Scientist: The target is yeast mitochondrial inner membrane protease subunit 1.

Target sequence: TVGTLPIWSKTFSYAIRSLCFLHIIHMYAYEFTETRGESMLPTLSATNDYVHVLKNFQNGRGIKMGDCIVALKPTDPNHRICKRVTGMPGDLVLVDPSTIVNYVGDVLVDEERFGTYIKVPEGHVWVTGDNLSHSLDSRTYNALPMGLIMGKIVAANNFDKPFWDGSIRNIWGFKWINNTFLDVQAKSN

Starting minibinder: QISYDEIYDLLKELFKGKIPEDVDPEDRLNRFTANILYHINMRDQQKEQNGPDYDKDSFSSDDDDFN

Folding the sequences together gives this model.
């Protein structure tokens, strides 16, 4: 089997290179991982949601208003958070949007609550959960340094859903996580 | 349901003279408006899924969104 040693060695080499490539992709380009908590309801479920994360947005490069991101938790960098960017550097942001959201319907809130805003510092973003009542975000720990951003969430699966529900696009509850600010602006006209 | 233009007009009057004169003050008002409308839509969507009586004290101060 001496004559087969180059073939066996070549197969082993391709296997090792493939594993290293996948490891590099997982470390630097892409991650698929489970989320928990209620802070991103209804966009993400509280349980059994897995997110598709693109890591080529590190340090906030290419992040836009309305993107969902993965970042290190600013109060404990051993953990990570999943929030939506609702303010870019230099933006004026409302400190208490939940107060305005609750009152804008048929009743105006007093001007003191509406007039409260801050400017997002350079190199920072303002982040909030989609479920304001169940989210600890920039309203608690202030603007998030862009250096803590690890990636952008582009899609999710929910494994409480069946493998097949009649559409190839919805395998295991697959859905794209879109930038909903663009959807809102499109509807305003 | 309140519209984008209604929120924009409300914010424009509320912040009249309070936003610094810079290159693009209307862009800032549009961003405020989008933020508010987005959160209104999320609140309404959450109410539709979980009902109008969704009021839970189950929220933990431990806000780790990943394992």
């Amino acid at each position: 089997t001496v004559g087969t040693l180059p073939i066996w060695s070549k197969t082993f080499s391709y296997a090792i290179r493939s594993l290293c490539f996948l490891h590099i992709i997982h470390m630097y380009a892409y991650e698929f991982t489970e989320t928990r908590g209620e802070s991103m309801l209804p966009t993400l479920s509280a349980t059994n949601d897995y997110v598709h994360v693109l890591k080529n947005f590190q340090n906030g490069r290419g992040i836009k208003m309305g993107d969902c991101i993965v970042a290190l938790k600013p109060t404990d960098p051993n953990h990570r958070i999943c929030k939506r960017v609702t303010g870019m550097p230099g933006d004026l942001v409302l400190v208490d949007p939940s107060t305005i959201v609750n009152y804008v319907g048929d009743v105006l809130v007093d001007e003191e609550r509406f007039g409260t805003y801050i400017k997002v510092p350079e190199g920072h973003v303002w982040v909030t959960g989609d479920n304001l009542s169940h989210s600890l975000d920039s309203r608690t720990y202030n603007a998030l340094p862009m250096g803590l951003i690890m990636g952008k969430i582009v899609a999710a699966n929910n494994f409480d859903k069946p493998f097949w529900d009649g559409s190839i696009r919805n395998i295991w509850g697959f859905k794209w996580i879109n930038n909903t600010f663009l959807d809102v602006q499109a509807k305003s006209n | 349901q309140i519209s984008y233009d209604e929120i924009y007009d409300l914010l424009k009057e509320l912040f009249k003279g309070k936003i610094p004169e810079d290159v693009d003050p209307e862009d800032r008002l549009n961003r405020f408006t989008a933020n508010i409308l987005y959160h209104i839509n999320m609140r309404d969507q959450q109410k539709e899924q979980n009902g109008p009586d969704y009021d839970k004290d189950s929220f933990s101060s431990d806000d780790d969104d990943f394992n």

All structures and binding effects here are computed predictions, untested by experiment.

What does the binder variant N35V+F59S do?

Colleague: Asn35, in the binder's second helix, rests on target Phe181, while binder loop residue Phe59 grazes target His134. Predicted binding is stronger, so both mutations are kept. Val35 meets target Thr86 as well as Phe181, and Ser59 makes no lasting contact. Valine probably suits the aromatic neighbor better than a polar amide does, though either mutation could be responsible.

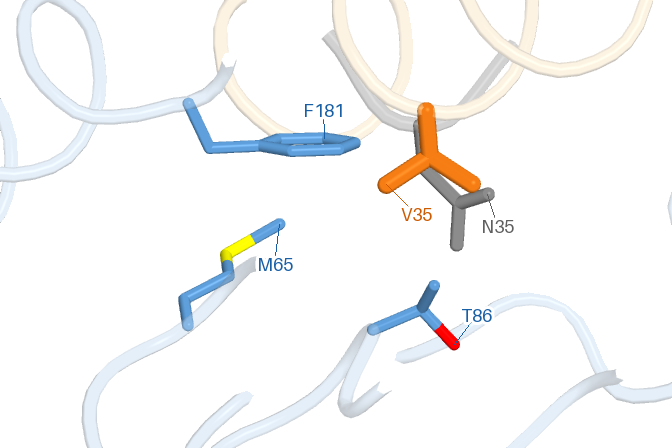
N35V, with the old side chain gray, the new one orange, and target Met65, Thr86 and Phe181 blue. Each close-up shows one of several predicted models, with close polar atoms joined by dashes; the text goes by what most predictions agree on, which may be fewer bonds.

Scientist: What about P20H+H39K?

Colleague: Binder loop residue Pro20 touches target Leu92. His39, in the second helix, contacts target Val101 and Leu132 and hydrogen-bonds to Thr128. Predicted affinity decreases, and the pair is dropped. Lys39 gains a salt bridge to target Asp130 but leaves Val101, and His20 leaves target Leu92. The lost nonpolar packing may outweigh the new charge pair.

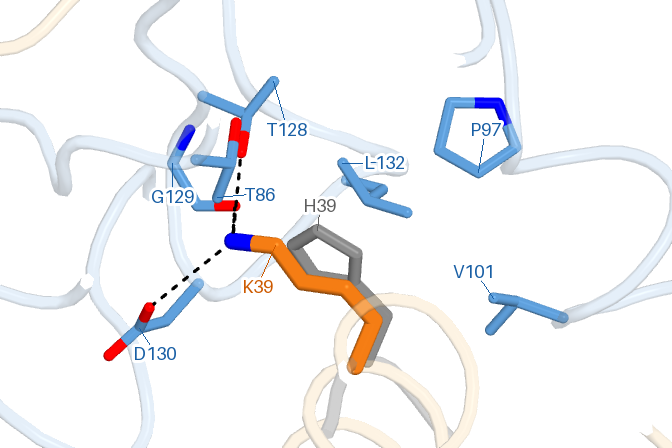
H39K near target Val101, Thr128, Asp130 and Leu132.

Scientist: And V35L+H39Q?

Colleague: Binder Val35 sits against target Thr86 and Phe181, and binder His39 against target Val101, Thr128 and Leu132. This variant is predicted to impair binding and is set aside. Leu35 loses Phe181, while Gln39 trades Val101 and the Thr128 bond for target Pro97. Either side chain may fit this surface less well.

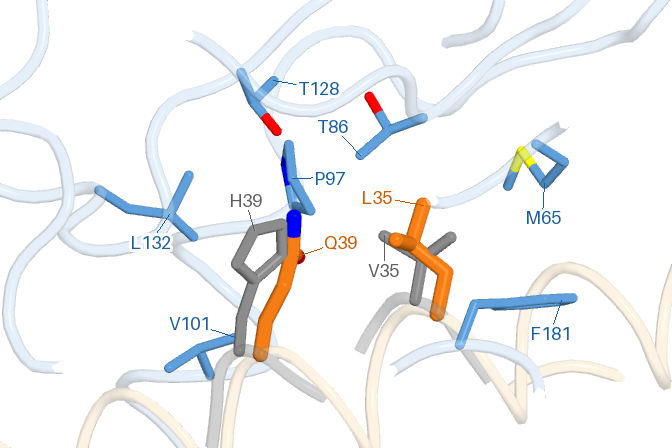
V35L+H39Q beside target Thr86, Pro97, Leu132 and Phe181.

Scientist: How does Y38D+N67K fare?

Colleague: Tyr38, in the binder's second helix, hydrogen-bonds to target Arg84 and Asp130. The binder's terminal Asn67 bonds to target Glu34 and Arg36. Predicted binding is essentially unchanged, and neither mutation is kept. Asp38 bonds to target Thr180 instead and touches Val184, while Lys67 holds Arg36 through a backbone hydrogen bond. These contacts may offset the losses.

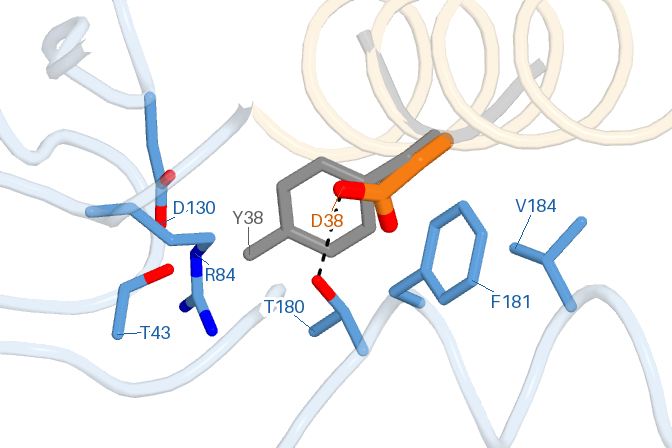
Y38D with target Arg84, Asp130, Thr180 and Val184.

Scientist: What happens with Y54K alone?

Colleague: Binder loop residue Tyr54 hydrogen-bonds to target Glu38 and lies against Leu41 and His134. The mutation is predicted to be harmless, but brings no advantage and is not kept. Lys54 finds no stable partner, which suggests that the tyrosine's contacts contribute little overall.

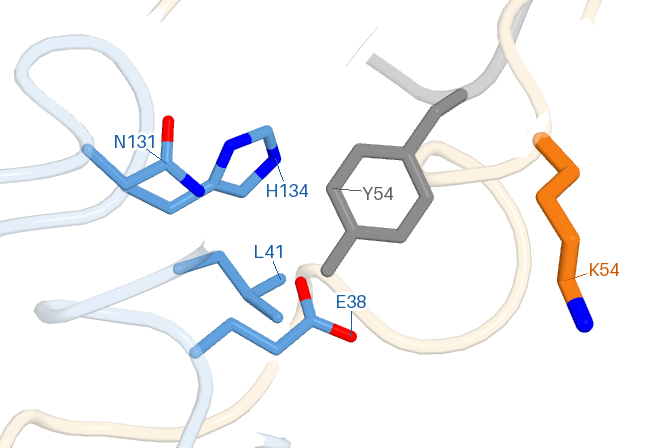
Y54K near target Glu38, Leu41 and His134.

Scientist: And Q46I?

Colleague: Gln46, in the binder's second helix, only brushes target Leu41 and Pro42. Predicted affinity increases, making this the best design so far. Ile46 packs against both residues and target Asn131. A branched hydrocarbon probably covers this largely nonpolar patch better than a flexible amide.

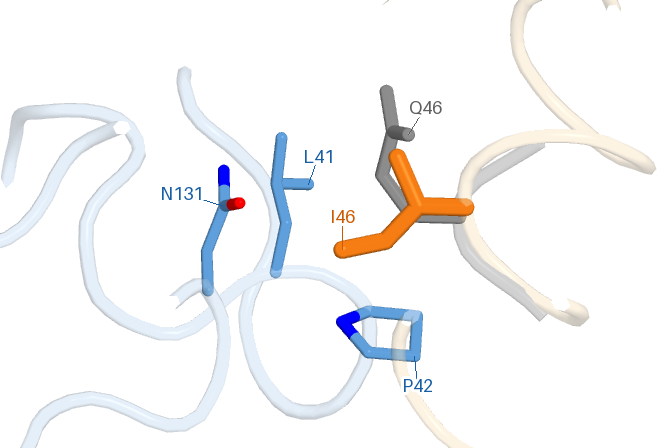
Q46I beside target Leu41, Pro42 and Asn131.

Scientist: What does R28F+F32L do?

Colleague: Both sit in the binder's second helix. Arg28 forms a salt bridge with target Asp91 and touches Leu92, and Phe32 spans target Leu92, Val93 and Leu94. Predicted binding is improved, and both mutations carry forward. Phe28 rests on Leu92, joined by binder Pro20 and Val23, while Leu32 touches just Leu94. Nonpolar packing around Leu92 may more than repay the lost salt bridge, although the two effects cannot be separated.

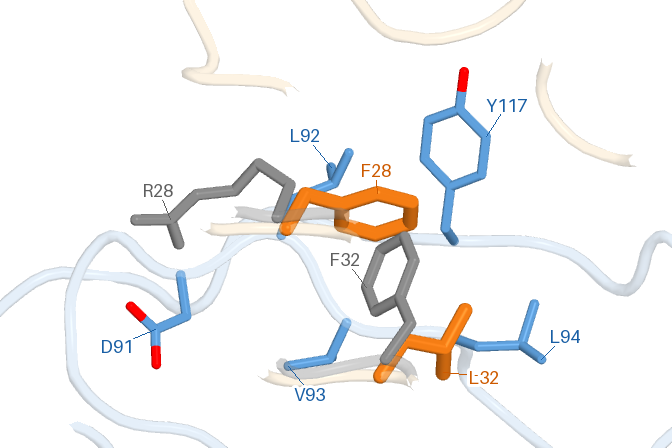
R28F+F32L with target Asp91, Leu92, Val93 and Leu94.

Scientist: How about A34S+I36T?

Colleague: On that same binder helix, Ala34 touches target Phe181 and Val184, and Ile36 touches target Pro97, Ile100 and Val101. Predicted binding is weaker, so neither stays. Ser34 gains a hydrogen bond to target Gln185 but loses Val184, and Thr36 retains only Ile100. Hydroxyl groups are probably a poor match for these hydrophobic surfaces.

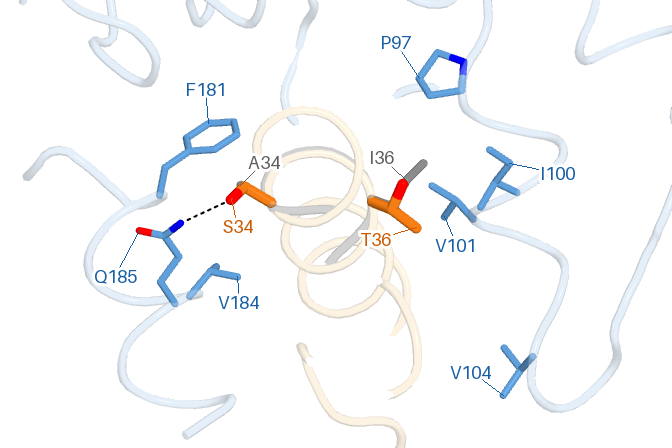
A34S+I36T near target Pro97, Ile100, Val101, Phe181 and Gln185.

Scientist: What comes of P20D+R43Y?

Colleague: Binder Pro20 lies on target Leu92, and Arg43, in the second helix, hydrogen-bonds to the backbone of target Val101. The pair is predicted to be harmful and is discarded. Asp20 exchanges Leu92 for a backbone hydrogen bond with target Tyr117, and Tyr43 touches Val101 without bonding to it. Losing either the proline's packing or the arginine's bond could explain this.

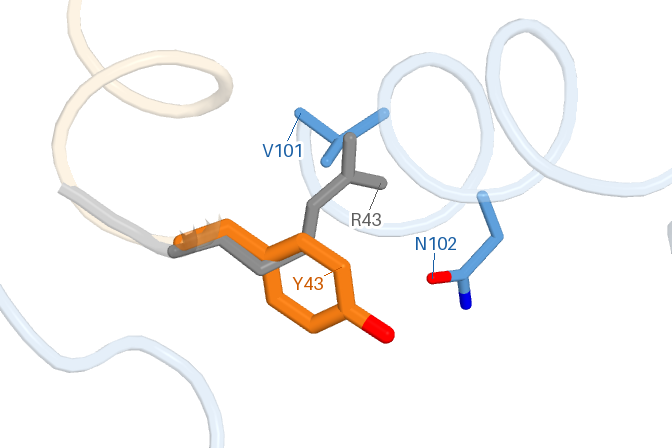
R43Y beside target Val101 and Asn102.

Scientist: And F15M+D22E?

Colleague: Phe15, in the binder's first helix, contacts target Phe114 and Tyr117, while binder loop residue Asp22 hardly reaches target Lys119. Predicted affinity stays about level, so the best design so far stands. Met15 keeps both aromatic partners, and Glu22 has no persistent contact. Another sizable nonpolar side chain seems sufficient at position 15.

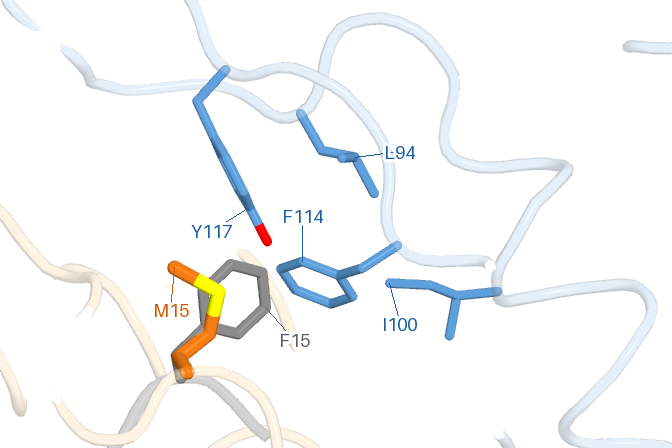
F15M with target Phe114 and Tyr117.

Scientist: What about I36V by itself?

Colleague: Binder Ile36 contacts target Pro97, Ile100 and Val101. Predicted binding is about the same, and isoleucine stays. Val36 keeps Ile100 and Val101, so the Pro97 contact appears dispensable. Since valine and threonine are similar in shape, the A34S+I36T penalty more likely came from added polarity at either position than from smaller size at 36.

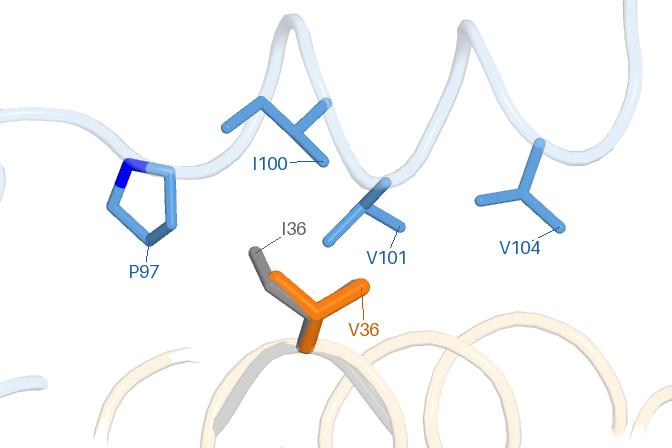
I36V near target Pro97, Ile100 and Val101.

Scientist: How does I46V+D65Q compare?

Colleague: Binder Ile46 covers target Leu41, Pro42 and Asn131. Asp65, in the binder's tail, forms a salt bridge with target Lys83 and hydrogen-bonds to Ser39 and the backbones of Cys82 and Arg36. Predicted binding is reduced, and the variant is dropped. Gln65 keeps only the backbone pairing with Arg36, and Val46 loses Asn131. Removing the carboxylate's network is a plausible cause, though the shorter valine may contribute.

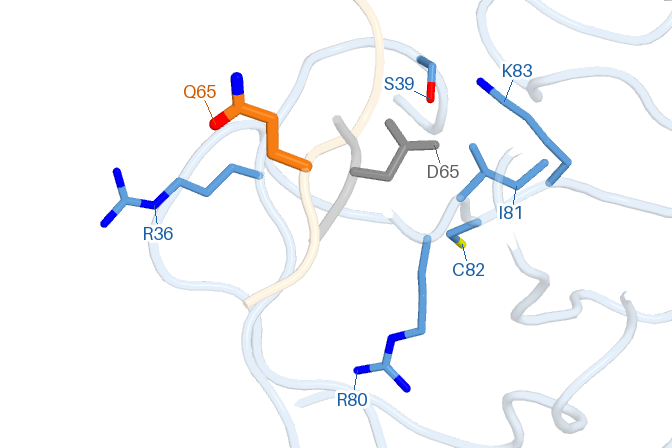
D65Q with target Arg36, Ser39, Cys82 and Lys83.

Scientist: What does H39I+M42K do?

Colleague: In the binder's second helix, His39 touches target Val101 and Leu132, and Met42 touches target Pro42 and Asp130. Predicted binding is far weaker, so both mutations are rejected. Ile39 keeps its partners and adds target Pro97. Lys42 also keeps its partners and bonds to target Thr43, but brings a positive charge close to target Arg84. Repulsion and the cost of burying that charge may be to blame, along with the loss of histidine.

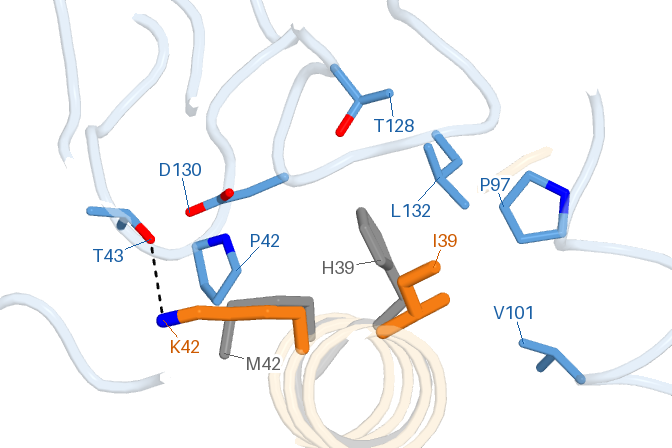
H39I+M42K near target Pro42, Thr43, Pro97, Asp130 and Leu132.

Scientist: And A34E+N67E?

Colleague: Binder Ala34 sits against target Phe181 and Val184, while binder Asn67 now only skims target Glu34 and Arg36. Predicted affinity decreases, and neither is kept. Glu34 preserves alanine's contacts and adds hydrogen bonds to target Gln185, and Glu67 leans on Arg36. These new contacts do not explain the decline.

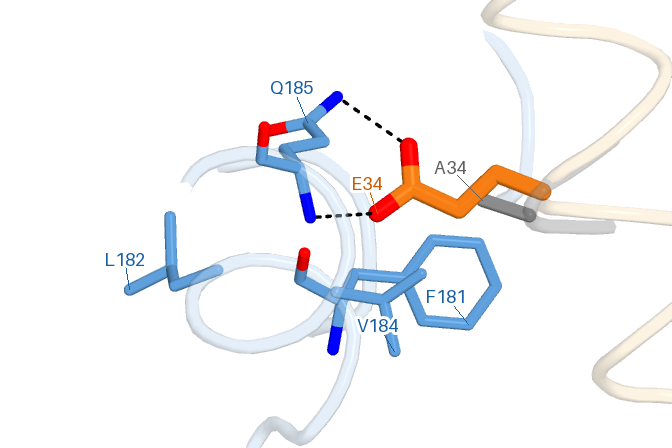
A34E beside target Phe181, Val184 and Gln185.

Scientist: Which design is best overall?

Colleague: The one carrying R28F+F32L+N35V+Q46I+F59S. Its predicted binding is far stronger than the starting design's, with moderate confidence in the modeled interface.

Its sequence: QISYDEIYDLLKELFKGKIPEDVDPEDFLNRLTAVILYHINMRDQIKEQNGPDYDKDSSSSDDDDFN

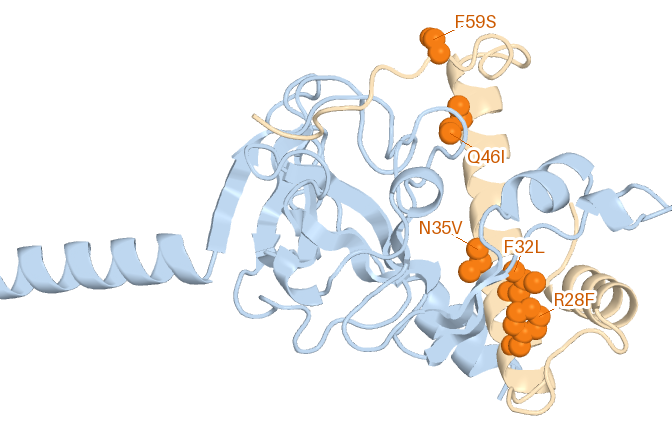
The final complex, with the target pale blue, the binder pale orange, and side chains that differ from the start as orange spheres.

Scientist: So what does this target want from a binder?

Colleague: The predictions favor a largely nonpolar face on the binder's second helix. The clearest case is Ile46 against target Leu41 and Pro42. Paired mutations also support Phe28 and Leu32 over target Leu92 and Leu94, and Ala34 and Val35 against target Phe181. Binder position 36 accepts isoleucine or valine, and position 15 phenylalanine or methionine.

They also favor keeping binder Asp65 for its polar network around target Lys83, along with binder Pro20 and Met42 for packing, His39 beside target Leu132, and Arg43 as a hydrogen-bond donor, though all that evidence comes from pairs. Binder Tyr38 and Tyr54 appear more replaceable than their contacts suggest.

The predictions argue against polar residues at binder positions 34 and 36, a positive charge near target Arg84, and giving up nonpolar packing just to add a hydrogen bond or salt bridge.